The target is an EthD family reductase from Chloroflexota.

Target sequence: MSQFMVKFMILFAQPDQQDEFENIYNDFFALVERMPDITRRQVIDILGSPVGETGLFRILEVYFEDRPTMEAALRTKAGQEAGAELRRFKPGTFEMVFADVYEEEGGATADPKQTGS

Starting binder sequence: KKKFNFEKFEDEDFQPLVWLLAVLYLIIENNGGANEEAIRKIREYVEENVDKDFSEDQLEFIREYLSDYLDLSEDEVEAIIDILR

Predicted starting complex, target first:
Amino acid sequence: MSQFMVKFMILFAQPDQQDEFENIYNDFFALVERMPDITRRQVIDILGSPVGETGLFRILEVYFEDRPTMEAALRTKAGQEAGAELRRFKPGTFEMVFADVYEEEGGATADPKQTGS
Amino acid sequence: KKKFNFEKFEDEDFQPLVWLLAVLYLIIENNGGANEEAIRKIREYVEENVDKDFSEDQLEFIREYLSDYLDLSEDEVEAIIDILR
Repeated sequence: MSQFMVKFMILFAQPDQQDEFENIYNDFFALVERMPDITRRQVIDILGSPVGETGLFRILEVYFEDRPTMEAALRTKAGQEAGAELRRFKPGTFEMVFADVYEEEGGATADPKQTGS
Repeated sequence: KKKFNFEKFEDEDFQPLVWLLAVLYLIIENNGGANEEAIRKIREYVEENVDKDFSEDQLEFIREYLSDYLDLSEDEVEAIIDILR
């Protein structure tokens, strides 16, 4: 059994001025939360990379039940207000993508006592 | 293999178009193309939510997005551009 969802993601690059970025991000995120029909939201702060420097700083993921629901949400006044806020970010520092999501059954470790075999 | 030039989103004149393009992308993808229903949704969205003060450079960028990235026909692209004018 799998669970189907869709999402948009906004991938933010390492900011030049973190305090300024956070003020803009907080304003943007507050507007995003007003969009209808969001089923799940995740803010992912990137810890780093084992193989060197990473350009990624933060990922915002906003989930919806299906593509028509996501489309309708982005078309609302709340969606337009959130989108207008994106102009405050430094050009070239974010990317927006859409994705289908399939969550496989058993997304957690099946047996927490699997040690000792 | 030439693709749409996404580097223009690093430019302050074009980055503000991201949400508009996101809405256009979803409407067109969800309708299976720029059919009559997609065009109706685009017109409704633009008339209700979008300030139509695009520069000619911005309109050309949107035209390239629709043509080169979304693979729309010339007639389909111009129908959408006419809505944005």

All structures and outcomes described here come from prediction, and no affinity has been measured.

The first mutant carries Tyr45→Trp in the binder's second helix, and the modelled interface improves. The tyrosine lies against target Arg75 and hydrogen-bonds to Gln80, whereas the tryptophan rests against both without that bond. Binder Glu44 also loses its salt bridge to Arg75. The broader ring presumably covers these long side chains well enough to outweigh the polar losses. This mutant becomes the reference, the design on which further substitutions are made and against which they are judged.

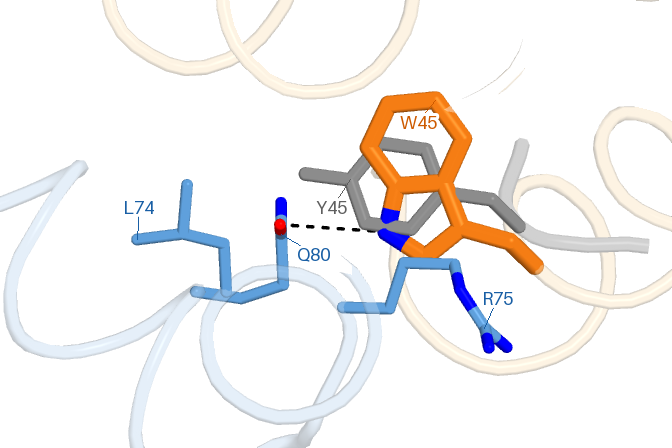
Tyr45→Trp beside target Leu74, Arg75 and Gln80, with the old side chain gray, the new one orange and target residues blue. These views use one predicted model apiece and draw its polar contacts as dashes; a bond that most other predictions lack is treated as absent in the text.

Trp19→Phe, in the first helix, is expected to reduce affinity sharply. The tryptophan sits among target Met35, Leu74, Gly79, Gly83, Leu86 and Met96 and hydrogen-bonds to the backbone at Leu74 and Gly79. Phenylalanine finds other hydrophobic neighbours, including target Phe8, Ile10 and Phe28, but has no ring NH to donate. Nonpolar contact alone seems insufficient in this pocket.

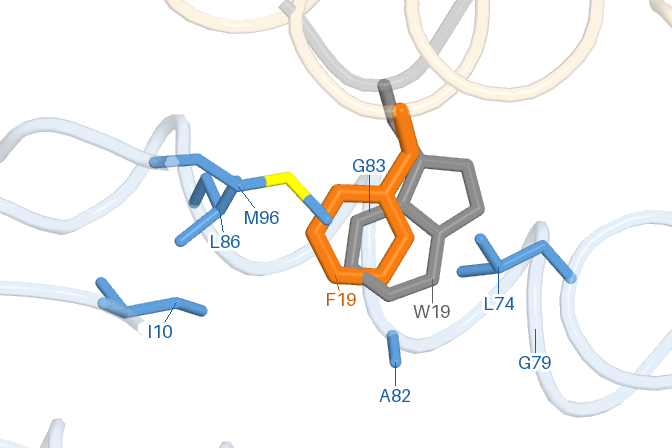
Trp19→Phe among target Ile10, Leu74, Gly79, Ala82, Gly83, Leu86 and Met96.

With Lys1→Arg, the modelled interface is essentially unchanged. Neither side chain at the binder's N-terminus keeps in contact with the target, and the reference retains lysine.

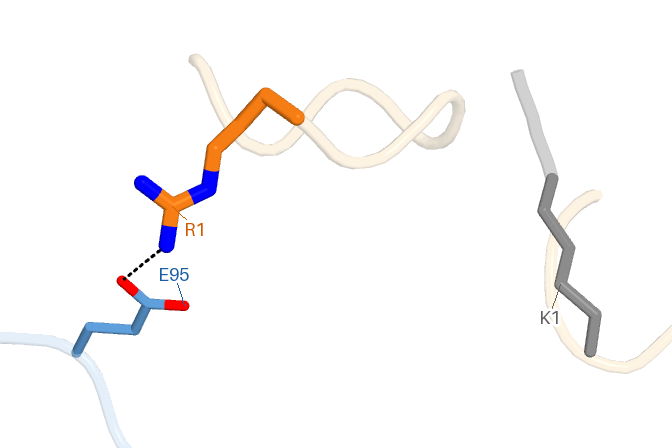
Lys1→Arg and target Glu95, with the old binder superimposed on the new pose.

Combining Trp19→Ile with Asn49→Gln makes the modelled interface deteriorate severely. The mutant cannot be placed reliably on the target, so its contacts are unknown. Isoleucine lacks the tryptophan's reach and hydrogen-bond donor, while glutamine lengthens a second-helix side chain that bonds to the backbone of target Arg75. The phenylalanine result makes position 19 the likelier cause, although the effects are not separated.

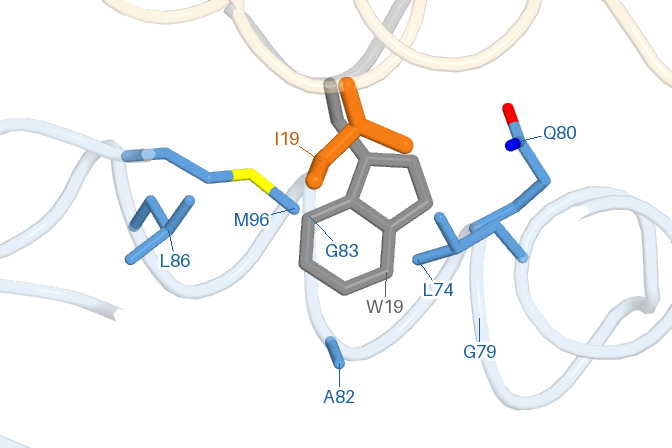
Trp19→Ile near target Leu74, Gly79, Gln80, Ala82, Gly83, Leu86 and Met96.

A large loss of affinity is predicted for Asp11→Phe, Glu12→Val and Leu26→Asp together, and no dependable binding geometry emerges. The two original loop residues only graze target Pro91, but Leu26, in the first helix, lies against target Met70, Glu71 and Phe98. Aspartate there would bring a negative charge beside a glutamate and nonpolar groups, a plausible cost, though the loop substitutions may also contribute.

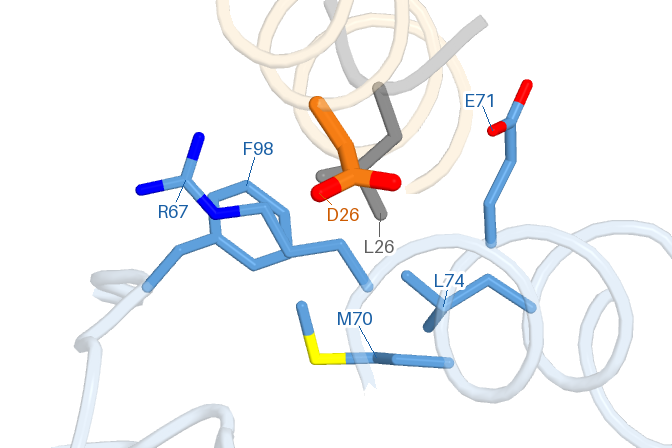
Leu26→Asp near target Arg67, Met70, Glu71, Leu74 and Phe98.

The mutant with Leu26→Phe, Asn30→Leu and Lys41→Asp is expected to reduce affinity greatly, and its position on the target is uncertain. In the reference, binder Asn30 hydrogen-bonds to target Glu71 and the Arg67 backbone, and binder Lys41 forms a salt bridge with Glu71. Leucine cannot make those bonds, aspartate reverses the charge, and phenylalanine adds bulk nearby. Any of these could be responsible.

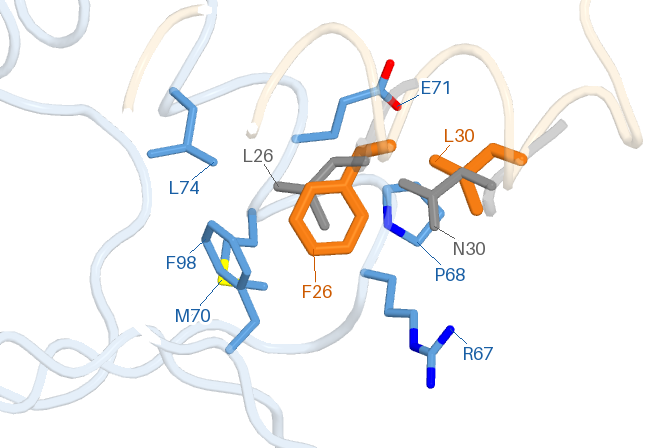
Leu26→Phe and Asn30→Leu near target Arg67, Pro68, Met70, Glu71, Leu74 and Phe98.

When Trp19→Leu is paired with Ile27→Tyr, the modelled interface deteriorates drastically and the binder's placement is unreliable. Leucine removes the large ring and its hydrogen bonding from the pocket. Tyrosine introduces a bulky ring into the first helix where isoleucine meets target Glu71 and Arg75. This mutant cannot apportion the loss between them.

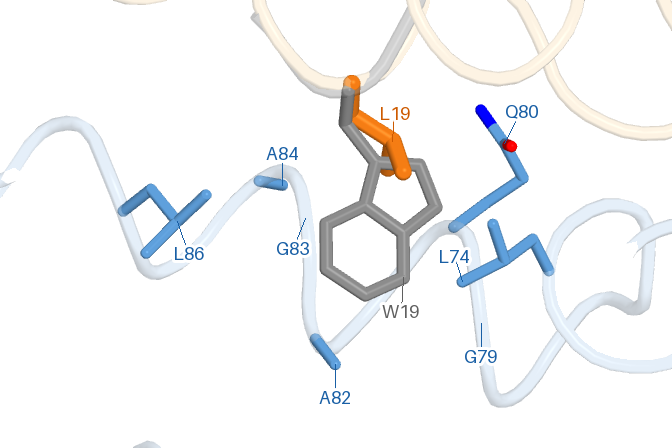
Trp19→Leu near target Leu74, Gly79, Gln80, Ala82, Gly83, Ala84 and Leu86, with the mutant superimposed on the earlier pose.

Tyr25→His with Leu26→Trp is expected to reduce affinity. The tyrosine rests on target Phe98, a contact that the smaller, more polar histidine does not sustain. Tryptophan keeps the leucine's partners and reaches target Arg67. Elsewhere, binder Asn30 gains contact with target Pro68, while binder Asn49 loses its bond to the Arg75 backbone. Lost aromatic contact, crowding at position 26, or both could explain the decline.

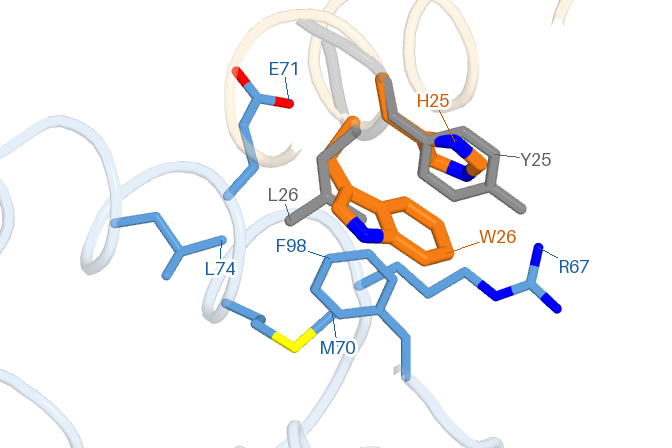
Leu26→Trp and Tyr25→His near target Arg67, Met70, Glu71, Leu74 and Phe98.

The modelled interface improves with Phe9→Met, in the loop before the binder's first helix. Both residues merely brush target Gly92, so the contacts do not explain the gain. Met9 is carried into the new reference.

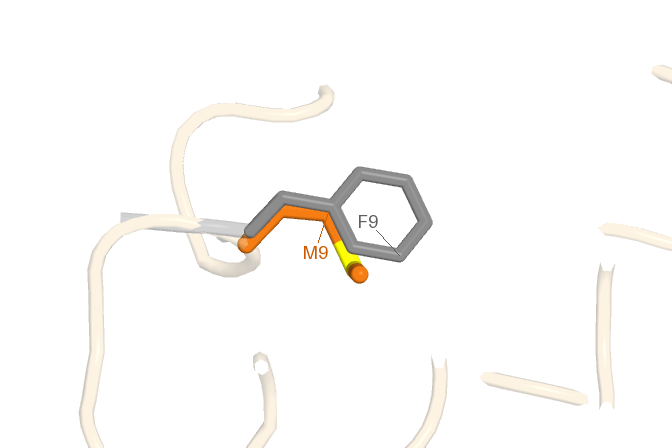
Phe9→Met, with no target residue near enough to be drawn.

Asp11→Thr and Asn49→Tyr together are expected to enhance affinity. Threonine, like aspartate, stays at the fringe of target Pro91. Tyrosine gives up the asparagine's bond to the backbone of target Arg75 but spreads across Arg75, Thr76, Lys77 and Gln80, and binder Val18 gains contact with target Leu86. The wider coverage is a reasonable explanation, though neither substitution is tested alone. Both join the reference.

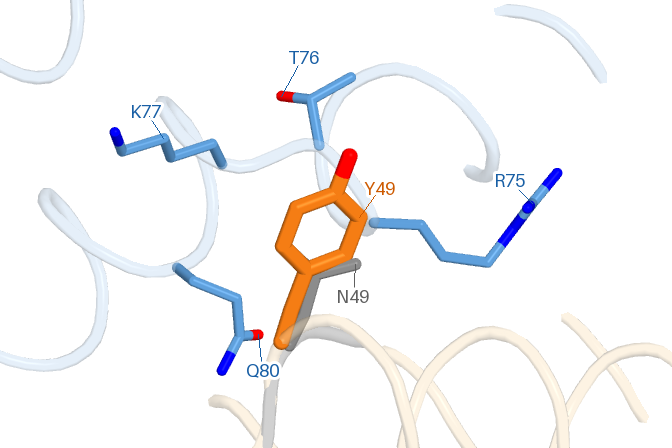
Asn49→Tyr beside target Arg75, Thr76, Lys77 and Gln80.

For Asn30→Tyr with Trp45→Glu, predicted affinity falls steeply and no trustworthy complex is obtained. Tyrosine replaces the compact amide that bonds to target Arg67 and Glu71, and glutamate removes the ring lying on target Arg75. Glutamate could in principle pair with that arginine, but any such benefit fails to rescue this combination.

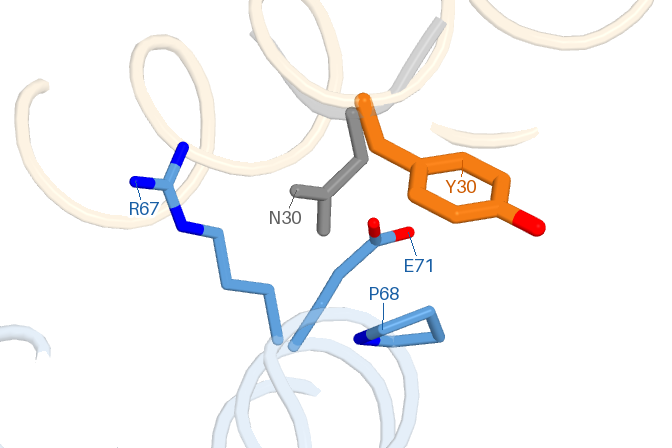
Asn30→Tyr near target Arg67, Pro68 and Glu71.

Leu26→Asn leaves predicted affinity about the same. Asparagine loses the contact with target Met70 but still touches Glu71 and Phe98. The position evidently tolerates a neutral polar residue of similar size, perhaps because its surroundings are partly polar. The reference keeps leucine.

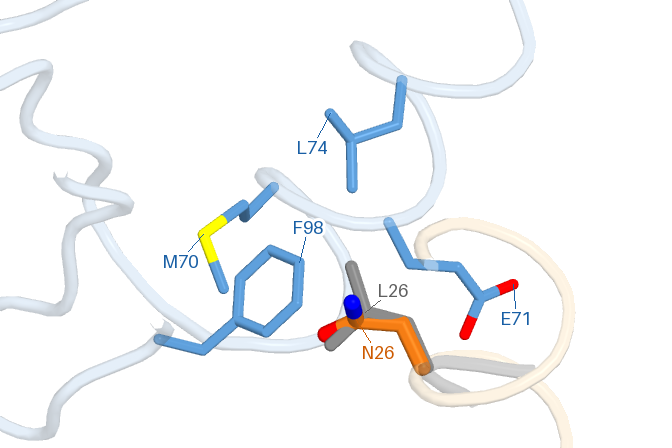
Leu26→Asn near target Met70, Glu71, Leu74 and Phe98.

Gln15→Arg, early in the first helix, causes the modelled interface to deteriorate markedly. Arginine preserves the contacts with target Pro91 and Phe94 but loses the glutamine's hydrogen bonds to the backbone of Phe89 and Gly92. Binder Val18 also parts from target Met96. The target loop appears to need the length and geometry of the glutamine amide, which can both donate and accept hydrogen bonds.

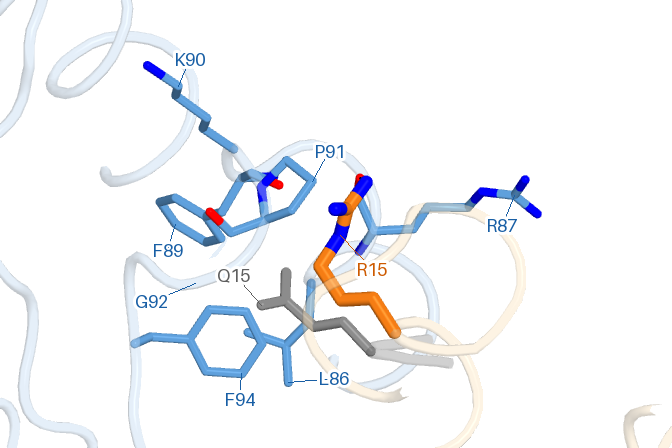
Gln15→Arg near target Leu86, Arg87, Phe89, Lys90, Pro91, Gly92 and Phe94.

Made on the current reference, Lys1→Arg again has no appreciable predicted effect. The terminus still forms no lasting contact with the target, and the substitution is set aside.

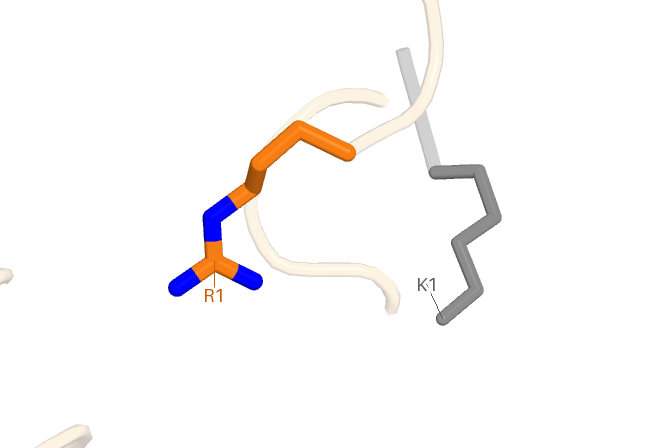
Lys1→Arg, with no target residue within drawing range.

On its own, Ile27→Tyr is expected to reduce affinity substantially. Tyrosine keeps the contact with target Glu71 but loses that with Arg75. Around it, binder Asn30 and Lys41 lose their hydrogen bond and salt bridge to Glu71, and binder Val18 leaves target Leu86. A new bond from binder Trp45 to the Arg75 backbone does not compensate. The ring is probably too large and disturbs the polar network around Glu71.

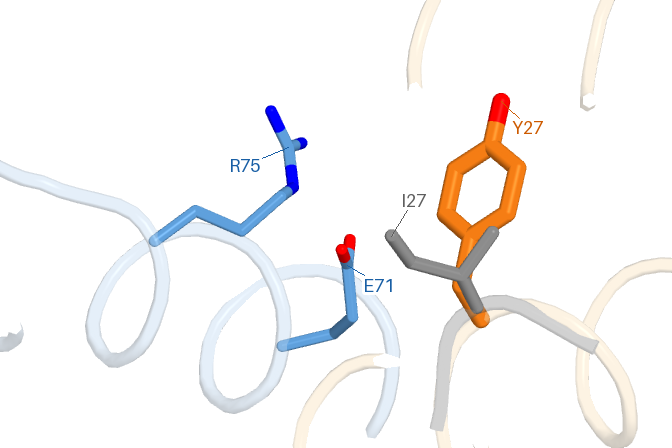
Ile27→Tyr beside target Glu71 and Arg75.

The modelled interface deteriorates with Trp45→Phe. Both rings lie against target Arg75, so the difference is not one of partners. Since tryptophan also outperforms tyrosine here, its larger surface probably suits the arginine better, and it stays in the reference.

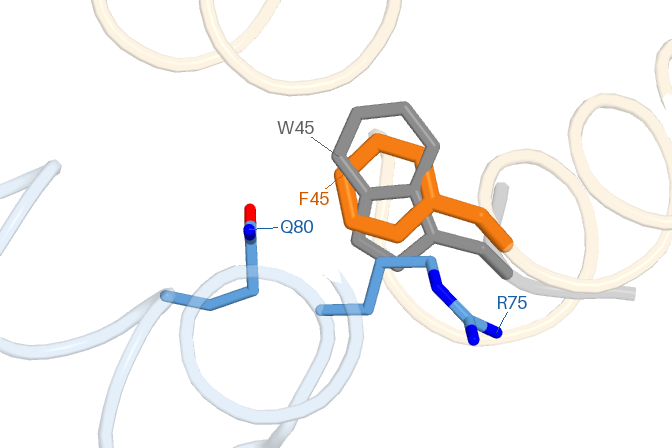
Trp45→Phe beside target Arg75 and Gln80.

Together, Lys1→Arg, Leu26→Asn and Ile27→Val are expected to enhance affinity. Arg1 remains out of steady contact. Asn26 exchanges target Met70 for Leu74 while keeping Glu71 and Phe98, and Val27 touches Glu71 but no longer Arg75. The first two substitutions are neutral singly, which suggests that the smaller valine helps, perhaps by letting the helix settle against the target. Valine is not tested alone, however, and the gain may require the combination. All three enter the reference.

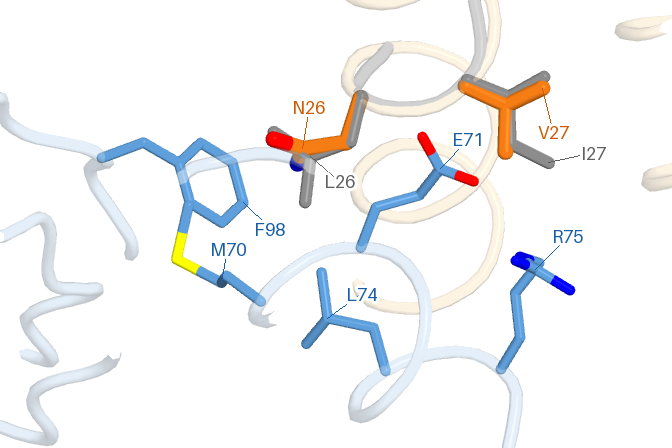
Leu26→Asn and Ile27→Val near target Met70, Glu71, Leu74, Arg75 and Phe98.

Asn30→Asp is expected to reduce affinity. Aspartate still touches target Arg67 and Glu71, but the hydrogen bonds to the Arg67 backbone and to Glu71 disappear. The likely reason is that a carboxylate cannot donate as the amide does and is repelled by the glutamate. Asparagine is retained.

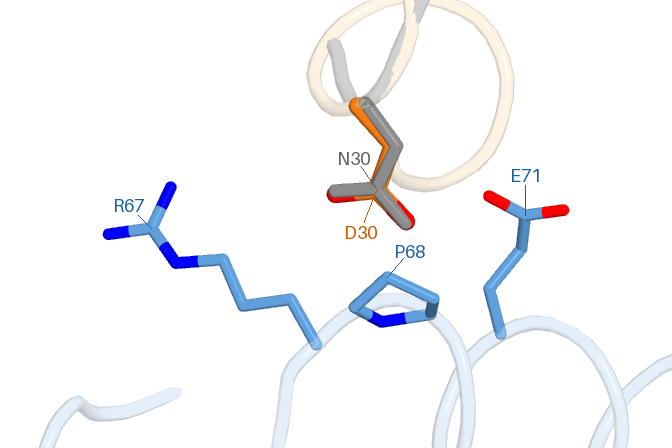
Asn30→Asp beside target Arg67, Pro68 and Glu71.

The best design overall carries Lys1→Arg, Phe9→Met, Asp11→Thr, Leu26→Asn, Ile27→Val, Tyr45→Trp and Asn49→Tyr. Its interface is predicted with confidence and is much improved over that of the starting binder.

Final binder sequence: RKKFNFEKMETEDFQPLVWLLAVLYNVIENNGGANEEAIRKIREWVEEYVDKDFSEDQLEFIREYLSDYLDLSEDEVEAIIDILR

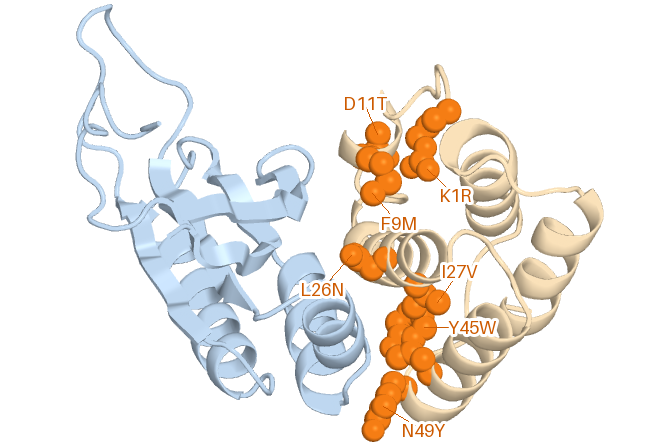
The final complex, with the target pale blue, the binder pale orange and side chains that differ from the start as orange spheres.

Against this target, the predictions favor a first helix anchored by Trp19, which fills the pocket around target Leu74, Gly83, Leu86 and Met96 and bonds to its backbone, and by Gln15, whose amide engages the backbone of target Phe89 and Gly92. Binder Val18, Ala22, Val23 and Tyr25 extend the nonpolar contact across target Leu74, Phe94, Met96 and Phe98, although none is varied alone. Near target Glu71, the predictions favor leucine or asparagine at binder position 26, a compact branched residue at 27 and a neutral amide at 30, with Lys41 supplying a salt bridge. On the second helix they favor tryptophan at 45 over target Arg75 and, less certainly, tyrosine at 49 across Thr76, Lys77 and Gln80. They disfavor smaller side chains without a hydrogen-bond donor at 19, arginine at 15, a bulky ring at 27, a smaller ring at 45 and negative charge beside target Glu71.